Q: What surface of the target does the binder cover?

A: The target is a bacterial NADPH-dependent FMN reductase-like domain-containing protein. The binder covers a patch of loops and neighboring helices, mixing hydrophobic and charged side chains, mostly with its third helix and the preceding loop. All structures and outcomes here are computed, and none has been confirmed by experiment.

Q: The target sequence is: MKKILLISATSKTNYDLSKELKKLLVNDFSGIDVKIISLEDYELPLYTAKNSTLNDKKSLNNIRTITDYLVESDGVIFAGPEYNGSIPPILVNTITWISTTTEYWRDAFLNKIGLIVTSSGGGGNKFLLTLKIQLEHLGMVVMPRNITINNSSPLKKDSAKKILKQFVNLA

The starting 75-residue minibinder is: GLLSEAERDAMFERILARAYAAVGNDEIVERVREKLSVVDFSDWTAEEIQSFKESVFLNVLAEHEDEEERRRRRR

Predicted structure:
């Protein structure tokens, strides 16, 4: 049983994209378990040099839950918009809390297969590139193909299914 | 475009040669070869193959770094 984690940085169009991808995965593959989360449901304080420890029960439960989902997963799909030509702050912040609260900073990421997808106003190319760099630093192997949608380029299901098949096979 | 099997093999060997020259560690190069040997690249473009092979190389370096760190902690 392969475990796939879909992380949407936001609860809007990228969460809708995540739900569509889950439908494709469940319909086309047996022997997989797919979980979607939205990071907006897992509130965490901003990580700063002054605020680098989680002290409240809610935040500790939130980070423990996300970290457990990651650790249990074989492959991870990251969905997010491109904010300021880069990774959404909520995603960077979540990754930072995970990497600083595990025994070794790569523990939740190392050796997992990553797939990056985006619903953005344009092509989202800078988000795709910037996140790939960060995930590879964390020890993930990142798929070279992405799934990108926007107002002029809706989800092409046949192309997405092919990409998802390659991802699942390697996870 | 798509690469032939021979072209994929040659590209793979060039990536490994660069990894060896950069790192000078046979264990890292062999681990990269091992991880890549189980992957079917027949549907991939040259750019996709290069990107994935680089991702695997970075992953193996991360594994090595983690192993070195664990050895230091056990001193």
């Amino acid at each position: 049983m392969k475990k796939i984690l879909l992380i949407s940085a936001t609860s809007k169009t990228n969460y809708d994209l995540s739900k569509e991808l889950k439908k494709l995965l469940v319909n086309d593959f047996s022997g997989i378990d797919v979980k979607i989360i939205s990071l907006e449901d897992y509130e965490l304080p901003l990580y700063t040099a002054k605020n680098s420890t989680l002290n409240d029960k809610k935040s500790l439960n939130n980070i423990r839950t996300i970290t457990d989902y990651l650790v249990e997963s074989d492959g991870v799909i990251f969905a997010g918009p491109e904010y300021n030509g880069s990774i959404p702050p909520i995603l960077v912040n979540t990754i930072t809390w995970i990497s600083t609260t595990t025994e070794y900073w790569r523990d939740a990421f190392l050796n997992k297969i990553g797939l990056i997808v985006t619903s953005s106003g344009g092509g989202g190319n800078k988000f795709l590139l910037t996140l790939k760099i960060q995930l590879e630093h964390l020890g993930m192997v990142v798929m070279p193909r992405n799934i990108t949608i926007n107002n002029s380029s809706p989800l092409k299901k046949d192309s997405a299914k092919k990409i998802l098949k390659q991802f699942v096979n390697l996870a | 475009g798509l690469l032939s099997e021979a072209e994929r093999d040659a590209m793979f060997e060039r990536i490994l040669a660069r990894a060896y020259a950069a790192v000078g560690n046979d264990e890292i190069v062999e681990r990269v070869r091992e991880k890549l040997s189980v992957v079917d690249f027949s549907d991939w473009t040259a750019e996709e193959i290069q990107s994935f092979k680089e991702s695997v190389f970075l992953n193996v370096l991360a594994e090595h770094e983690d192993e070195e760190e664990r050895r230091r902690r056990r001193r």

What happens when binder Glu48 and Glu65 both change to Arg?

A: Glu48 lies against target Pro144 and forms a salt bridge with Arg145, while Glu65 pairs with target Arg106. Predicted binding is much weaker. No reliable complex emerges, probably because both attractions become repulsions.

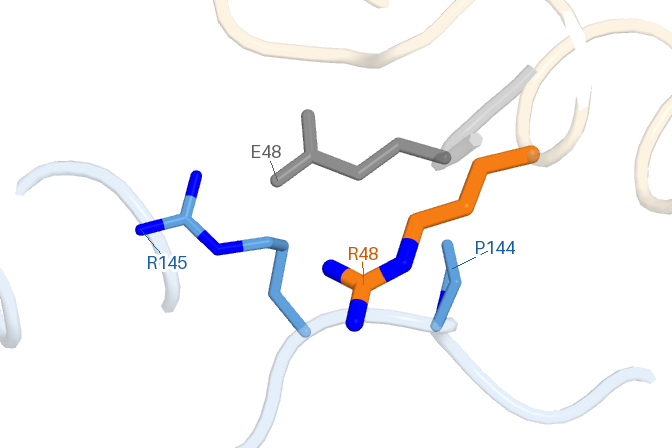
Glu48 to Arg near Pro144 and Arg145, with the old side chain gray, the new one orange and target residues blue. The close-ups each come from a single predicted structure, whose polar contacts are dashed; the discussion ignores those that don't recur across predictions.

Q: What about Ser51 to Val with Ser55 to Asp?

A: Both are in the binder's third helix. Ser51 only grazes target Lys132 and Pro144, while Ser55 hydrogen-bonds to target Glu136 and the Val142 backbone and touches Val141. The variant is predicted to bind far more weakly. Val51 rests on Pro144 and Asp55 pairs with Lys132, but Asp55 also brings negative charge beside Glu136, a likely cost. Binder Asp66 loses its salt bridge to Arg106 too.

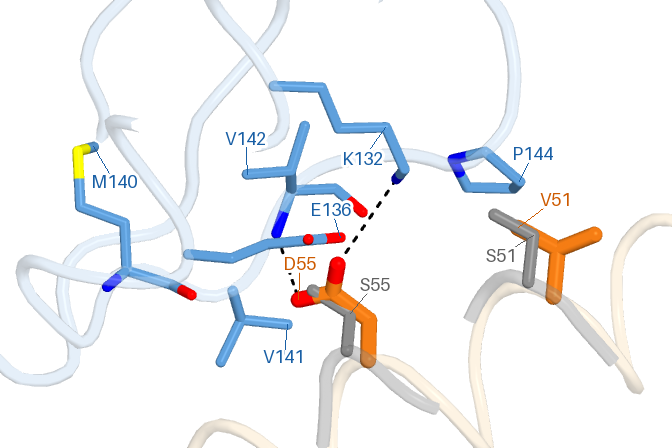
Ser55 to Asp and Ser51 to Val, with target Lys132, Glu136, Val142 and Pro144.

Q: And Ser55 to Phe with Ala62 to Trp?

A: Ser55 holds those hydrogen bonds, and binder Ala62 sits against target Arg106. Predicted binding becomes much weaker. There is no dependable structure to inspect, but either large ring could crowd the interface.

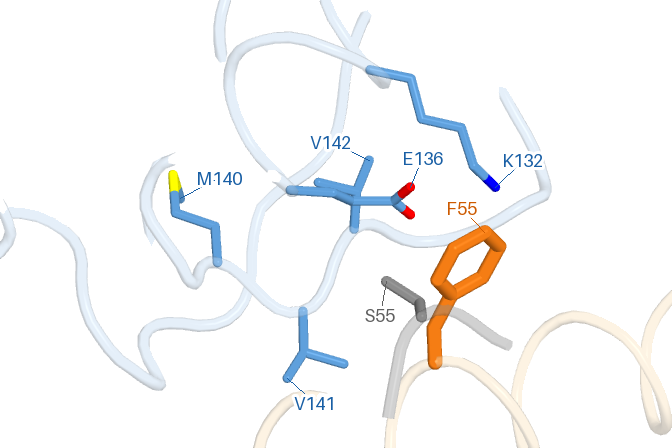
Ser55 to Phe, with target Glu136, Val141 and Val142.

Q: How does Trp44 to Ile with Ala62 to Val fare?

A: Trp44, in the binder's loop, covers target Met143, Pro144 and Leu170, and Ala62 meets Arg106. Much weaker binding is predicted, with no convincing placement. Ile may cover too little surface, or branched Val may suit the helix poorly.

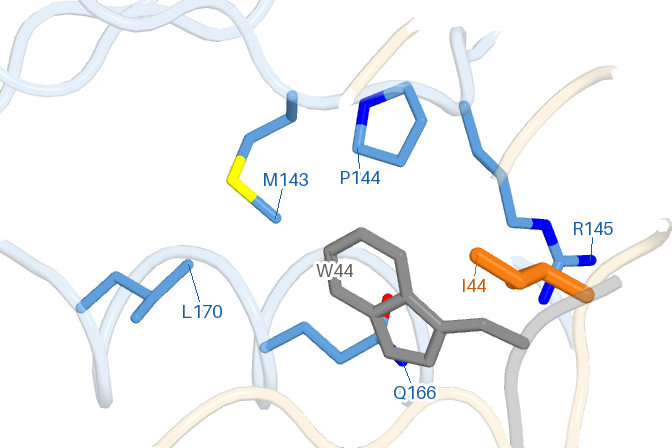
Trp44 to Ile, with target Met143, Pro144 and Leu170.

Q: What about Trp44 to Tyr with Lys53 to Phe?

A: Trp44 covers that hydrophobic patch, whereas binder Lys53, in the third helix, has no lasting target contact. Predicted binding is stronger, and this becomes the parent sequence. Tyr44 lies against Pro144, Arg145 and Gln166, a more polar setting that may suit it. Phe53 also stays off the target, but an indirect effect is possible, so neither change can take the credit alone.

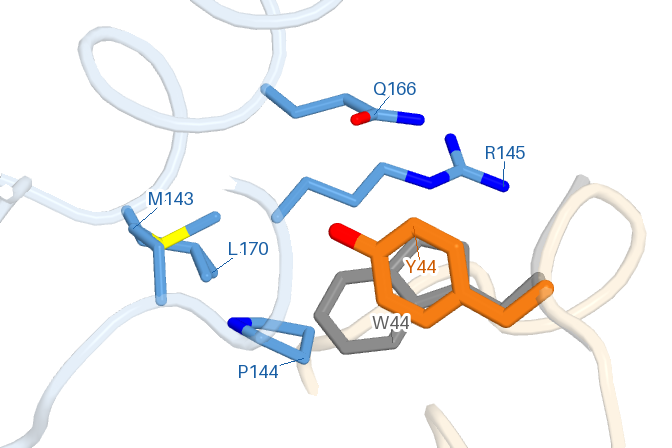
Trp44 to Tyr, with target Met143, Pro144, Arg145, Gln166 and Leu170.

Q: From there, what do Asp43 to Trp and Tyr44 to His do?

A: In the binder's loop, Asp43 forms salt bridges with target Arg145 and Lys162 and hydrogen-bonds to Gln166. Tyr44 touches Pro144, Arg145 and Gln166. Predicted binding is about the same, so the parent sequence stays. Trp43 spreads over Arg145, Lys162, Ile163 and Gln166, while His44 touches Pro144 and hydrogen-bonds to Gln166. The new packing may offset the lost charge pairs.

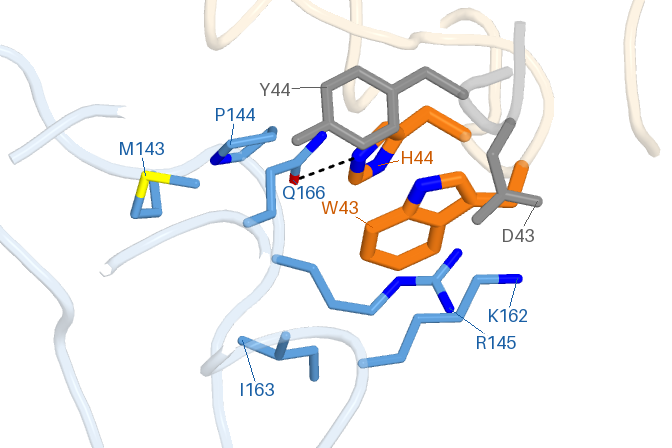
Asp43 to Trp and Tyr44 to His, with target Pro144, Arg145, Lys162, Ile163 and Gln166.

Q: What about Phe52 to Trp with Ser55 to Leu?

A: Phe52, in the binder's third helix, contacts target Val141, Pro144 and Leu170, one turn from Ser55 and its bond to Glu136. The prediction is far weaker binding, without a trustworthy complex. Both replacements are bulkier, and Leu cannot supply the serine's hydroxyl, so crowding and lost hydrogen bonding are both plausible.

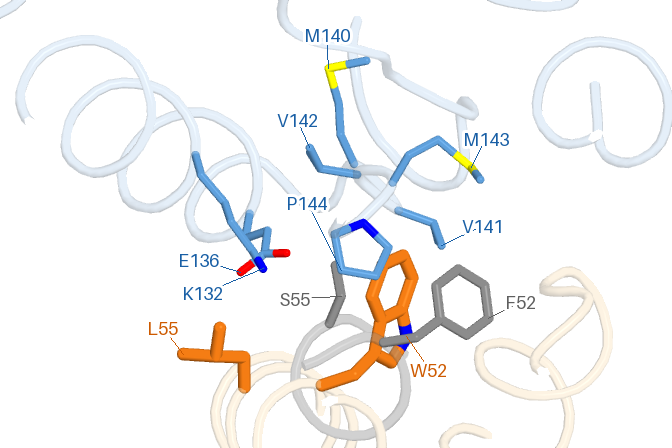
Phe52 to Trp and Ser55 to Leu, with target Glu136, Val141, Val142 and Pro144.

Q: And Glu48 to Met with Glu63 to Asp?

A: Glu48 pairs with target Arg145, and Glu63, further along the binder's helix, hydrogen-bonds to target Asn111. Predicted binding ends up much weaker. Asp63 keeps that bond and touches Leu110. Met48 still lies against Pro144 and Arg145 but cannot form the salt bridge, which looks like the larger loss.

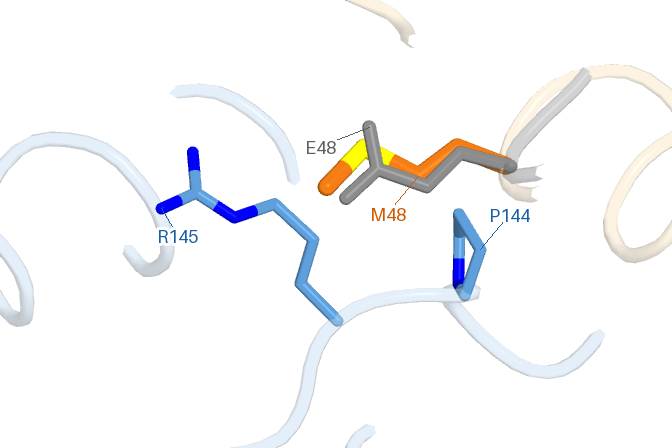
Glu48 to Met, with target Pro144 and Arg145.

Q: What if Glu48 goes to Ser and Glu63 to Phe?

A: These are the same partners of target Arg145 and Asn111. Binding is predicted to be far weaker. Ser48 reaches only Pro144, Phe63 merely brushes Leu110 and Asn111, and binder Asp43 and Tyr44 also lose contacts with Arg145. The binder probably suffers from losing polar anchors at two separate places.

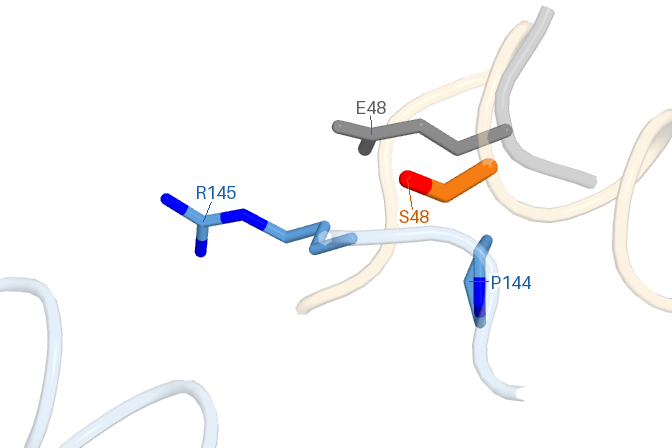
Glu48 to Ser, with target Pro144 and Arg145.

Q: How about Ser55 to Asp with Asp66 to Phe?

A: Ser55 bonds to target Glu136, while Asp66, late in the binder's third helix, hydrogen-bonds to target Tyr104 and pairs with Arg106. Predicted binding is much weaker, and no credible arrangement appears. Repulsion from Glu136 and the removal of a salt bridge could both contribute.

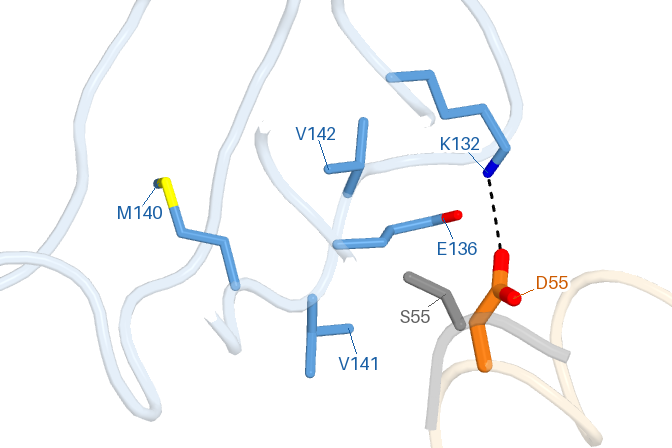
Ser55 to Asp, with target Lys132, Glu136 and Val142.

Q: What follows from Tyr44 to Glu with Glu48 to Gln?

A: Both binder residues touch target Pro144 and Arg145, with Glu48 supplying the charge. This variant has weaker predicted binding. Glu44 takes over the salt bridge and hydrogen-bonds to Gln166, while Gln48 only rests on Arg145. Binder Asp66 also loses its pairing with Arg106. Moving the acid into the loop apparently does not make up for losing both Glu48 and the ring.

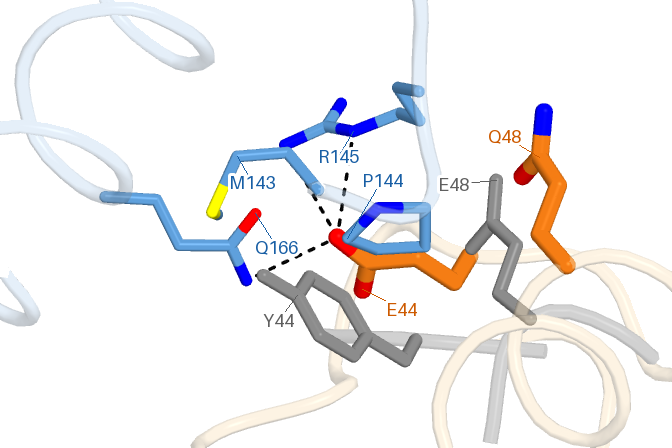
Tyr44 to Glu and Glu48 to Gln, with target Pro144, Arg145 and Gln166.

Q: And Val29 to Ile with Tyr44 to Trp?

A: Val29, in the binder's second helix, makes no persistent target contact, and Tyr44 lies by Pro144, Arg145 and Gln166. Predicted binding is essentially unchanged, and the parent sequence is kept. Ile29 stays off the target, while Trp44 returns to Met143, Pro144 and Leu170. Either ring seems acceptable, which hints that Phe53 contributed to the earlier gain, though the contacts do not show how.

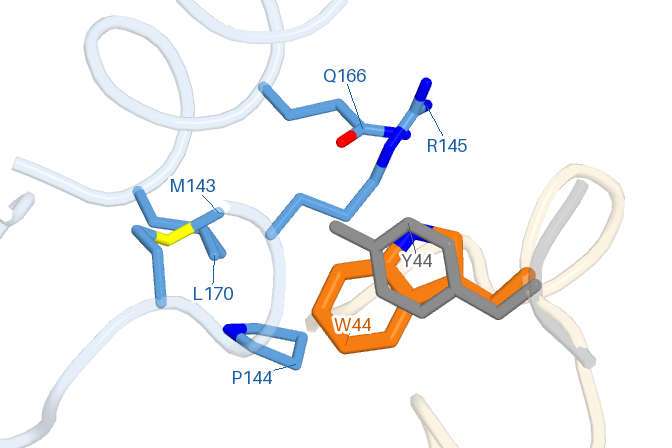
Tyr44 to Trp, with target Met143, Pro144, Gln166 and Leu170.

Q: What about Ala62 to Pro with Glu63 to Ser?

A: These neighbors in the binder's helix contact target Arg106 and Asn111, respectively. Far weaker binding is predicted, with no well-defined complex. Proline tends to disrupt helices, and Ser may be too short to reach Asn111.

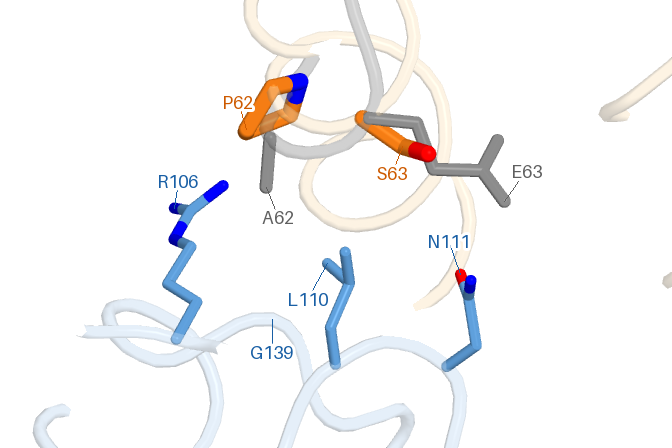
Ala62 to Pro and Glu63 to Ser, with target Arg106, Leu110 and Asn111.

Q: How does Ile15 to Leu with Phe52 to Leu do?

A: Ile15, in the binder's first helix, has no regular target contact, while Phe52 meets Val141, Pro144 and Leu170. Predicted binding comes out stronger, making this the new parent sequence. Leu52 keeps Pro144 and Leu170, binder Val56 now meets Val141, and binder Ser51 settles on Pro144, although Asp43 loses its salt bridge to Lys162. The smaller side chain may let the helix sit closer, but Leu15, still off the target, could also help through the fold.

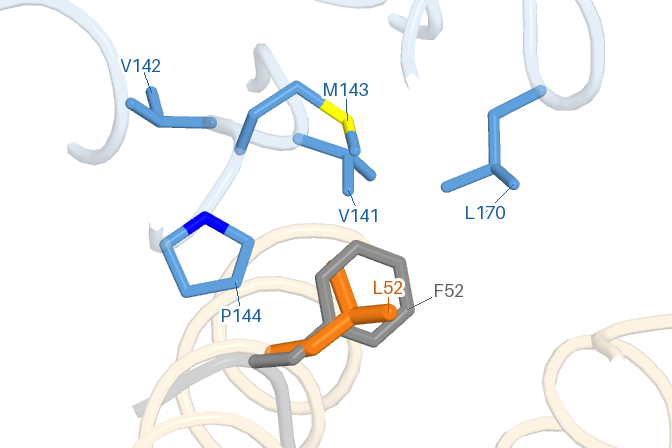
Phe52 to Leu, with target Val141, Pro144 and Leu170.

Q: And Asn59 to Arg with Arg73 to Glu?

A: Asn59, in the binder's third helix, hydrogen-bonds to target Asn111 and the Gly139 backbone and touches Val141. Arg73, near the helix's end, leans on target Tyr104. Predicted binding is much weaker. Arg59 bonds to the Asn111 backbone but loses the bond to Gly139, and Glu73 makes no lasting contact. Either loss could matter.

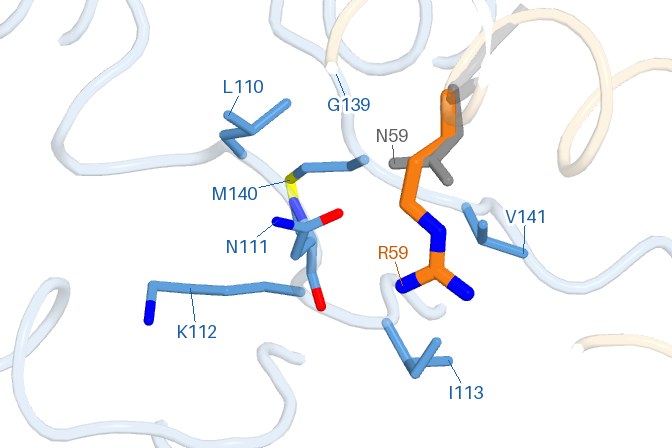
Asn59 to Arg, with target Asn111, Gly139 and Val141.

Q: Which design is best overall?

A: The one carrying Ile15 to Leu, Trp44 to Tyr, Phe52 to Leu and Lys53 to Phe. It has a confidently modelled interface and stronger predicted binding than the start.

Its sequence is: GLLSEAERDAMFERLLARAYAAVGNDEIVERVREKLSVVDFSDYTAEEIQSLFESVFLNVLAEHEDEEERRRRRR

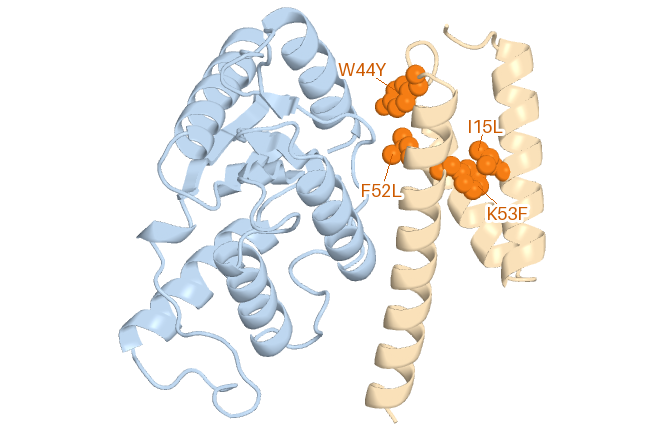
The final complex, with the target pale blue, the binder pale orange and side chains that differ from the start as orange spheres.

Q: What does this target want from a binder?

A: The predictions favor hydrophobic cover for target Val141, Pro144 and Leu170, supplied by binder Val39, Leu52, Val56 and a ring at position 44, where Tyr and Trp both serve. Around this, they favor acids facing the target's arginines: binder Glu48 for Arg145, and Glu65 and Asp66 for Arg106. They also favor keeping binder Ser55 small and able to bond to Glu136, Ala62 small against Arg106, and Asn59 and Glu63 hydrogen-bonded to Asn111.

They disfavor removing or reversing the charge at 48, acid or bulk at 55, and large, branched or helix-breaking residues at 62. Because every variant combines two changes, these preferences are inferred, and the best supported are Glu48 and Ser55, where every replacement accompanies weaker predicted binding.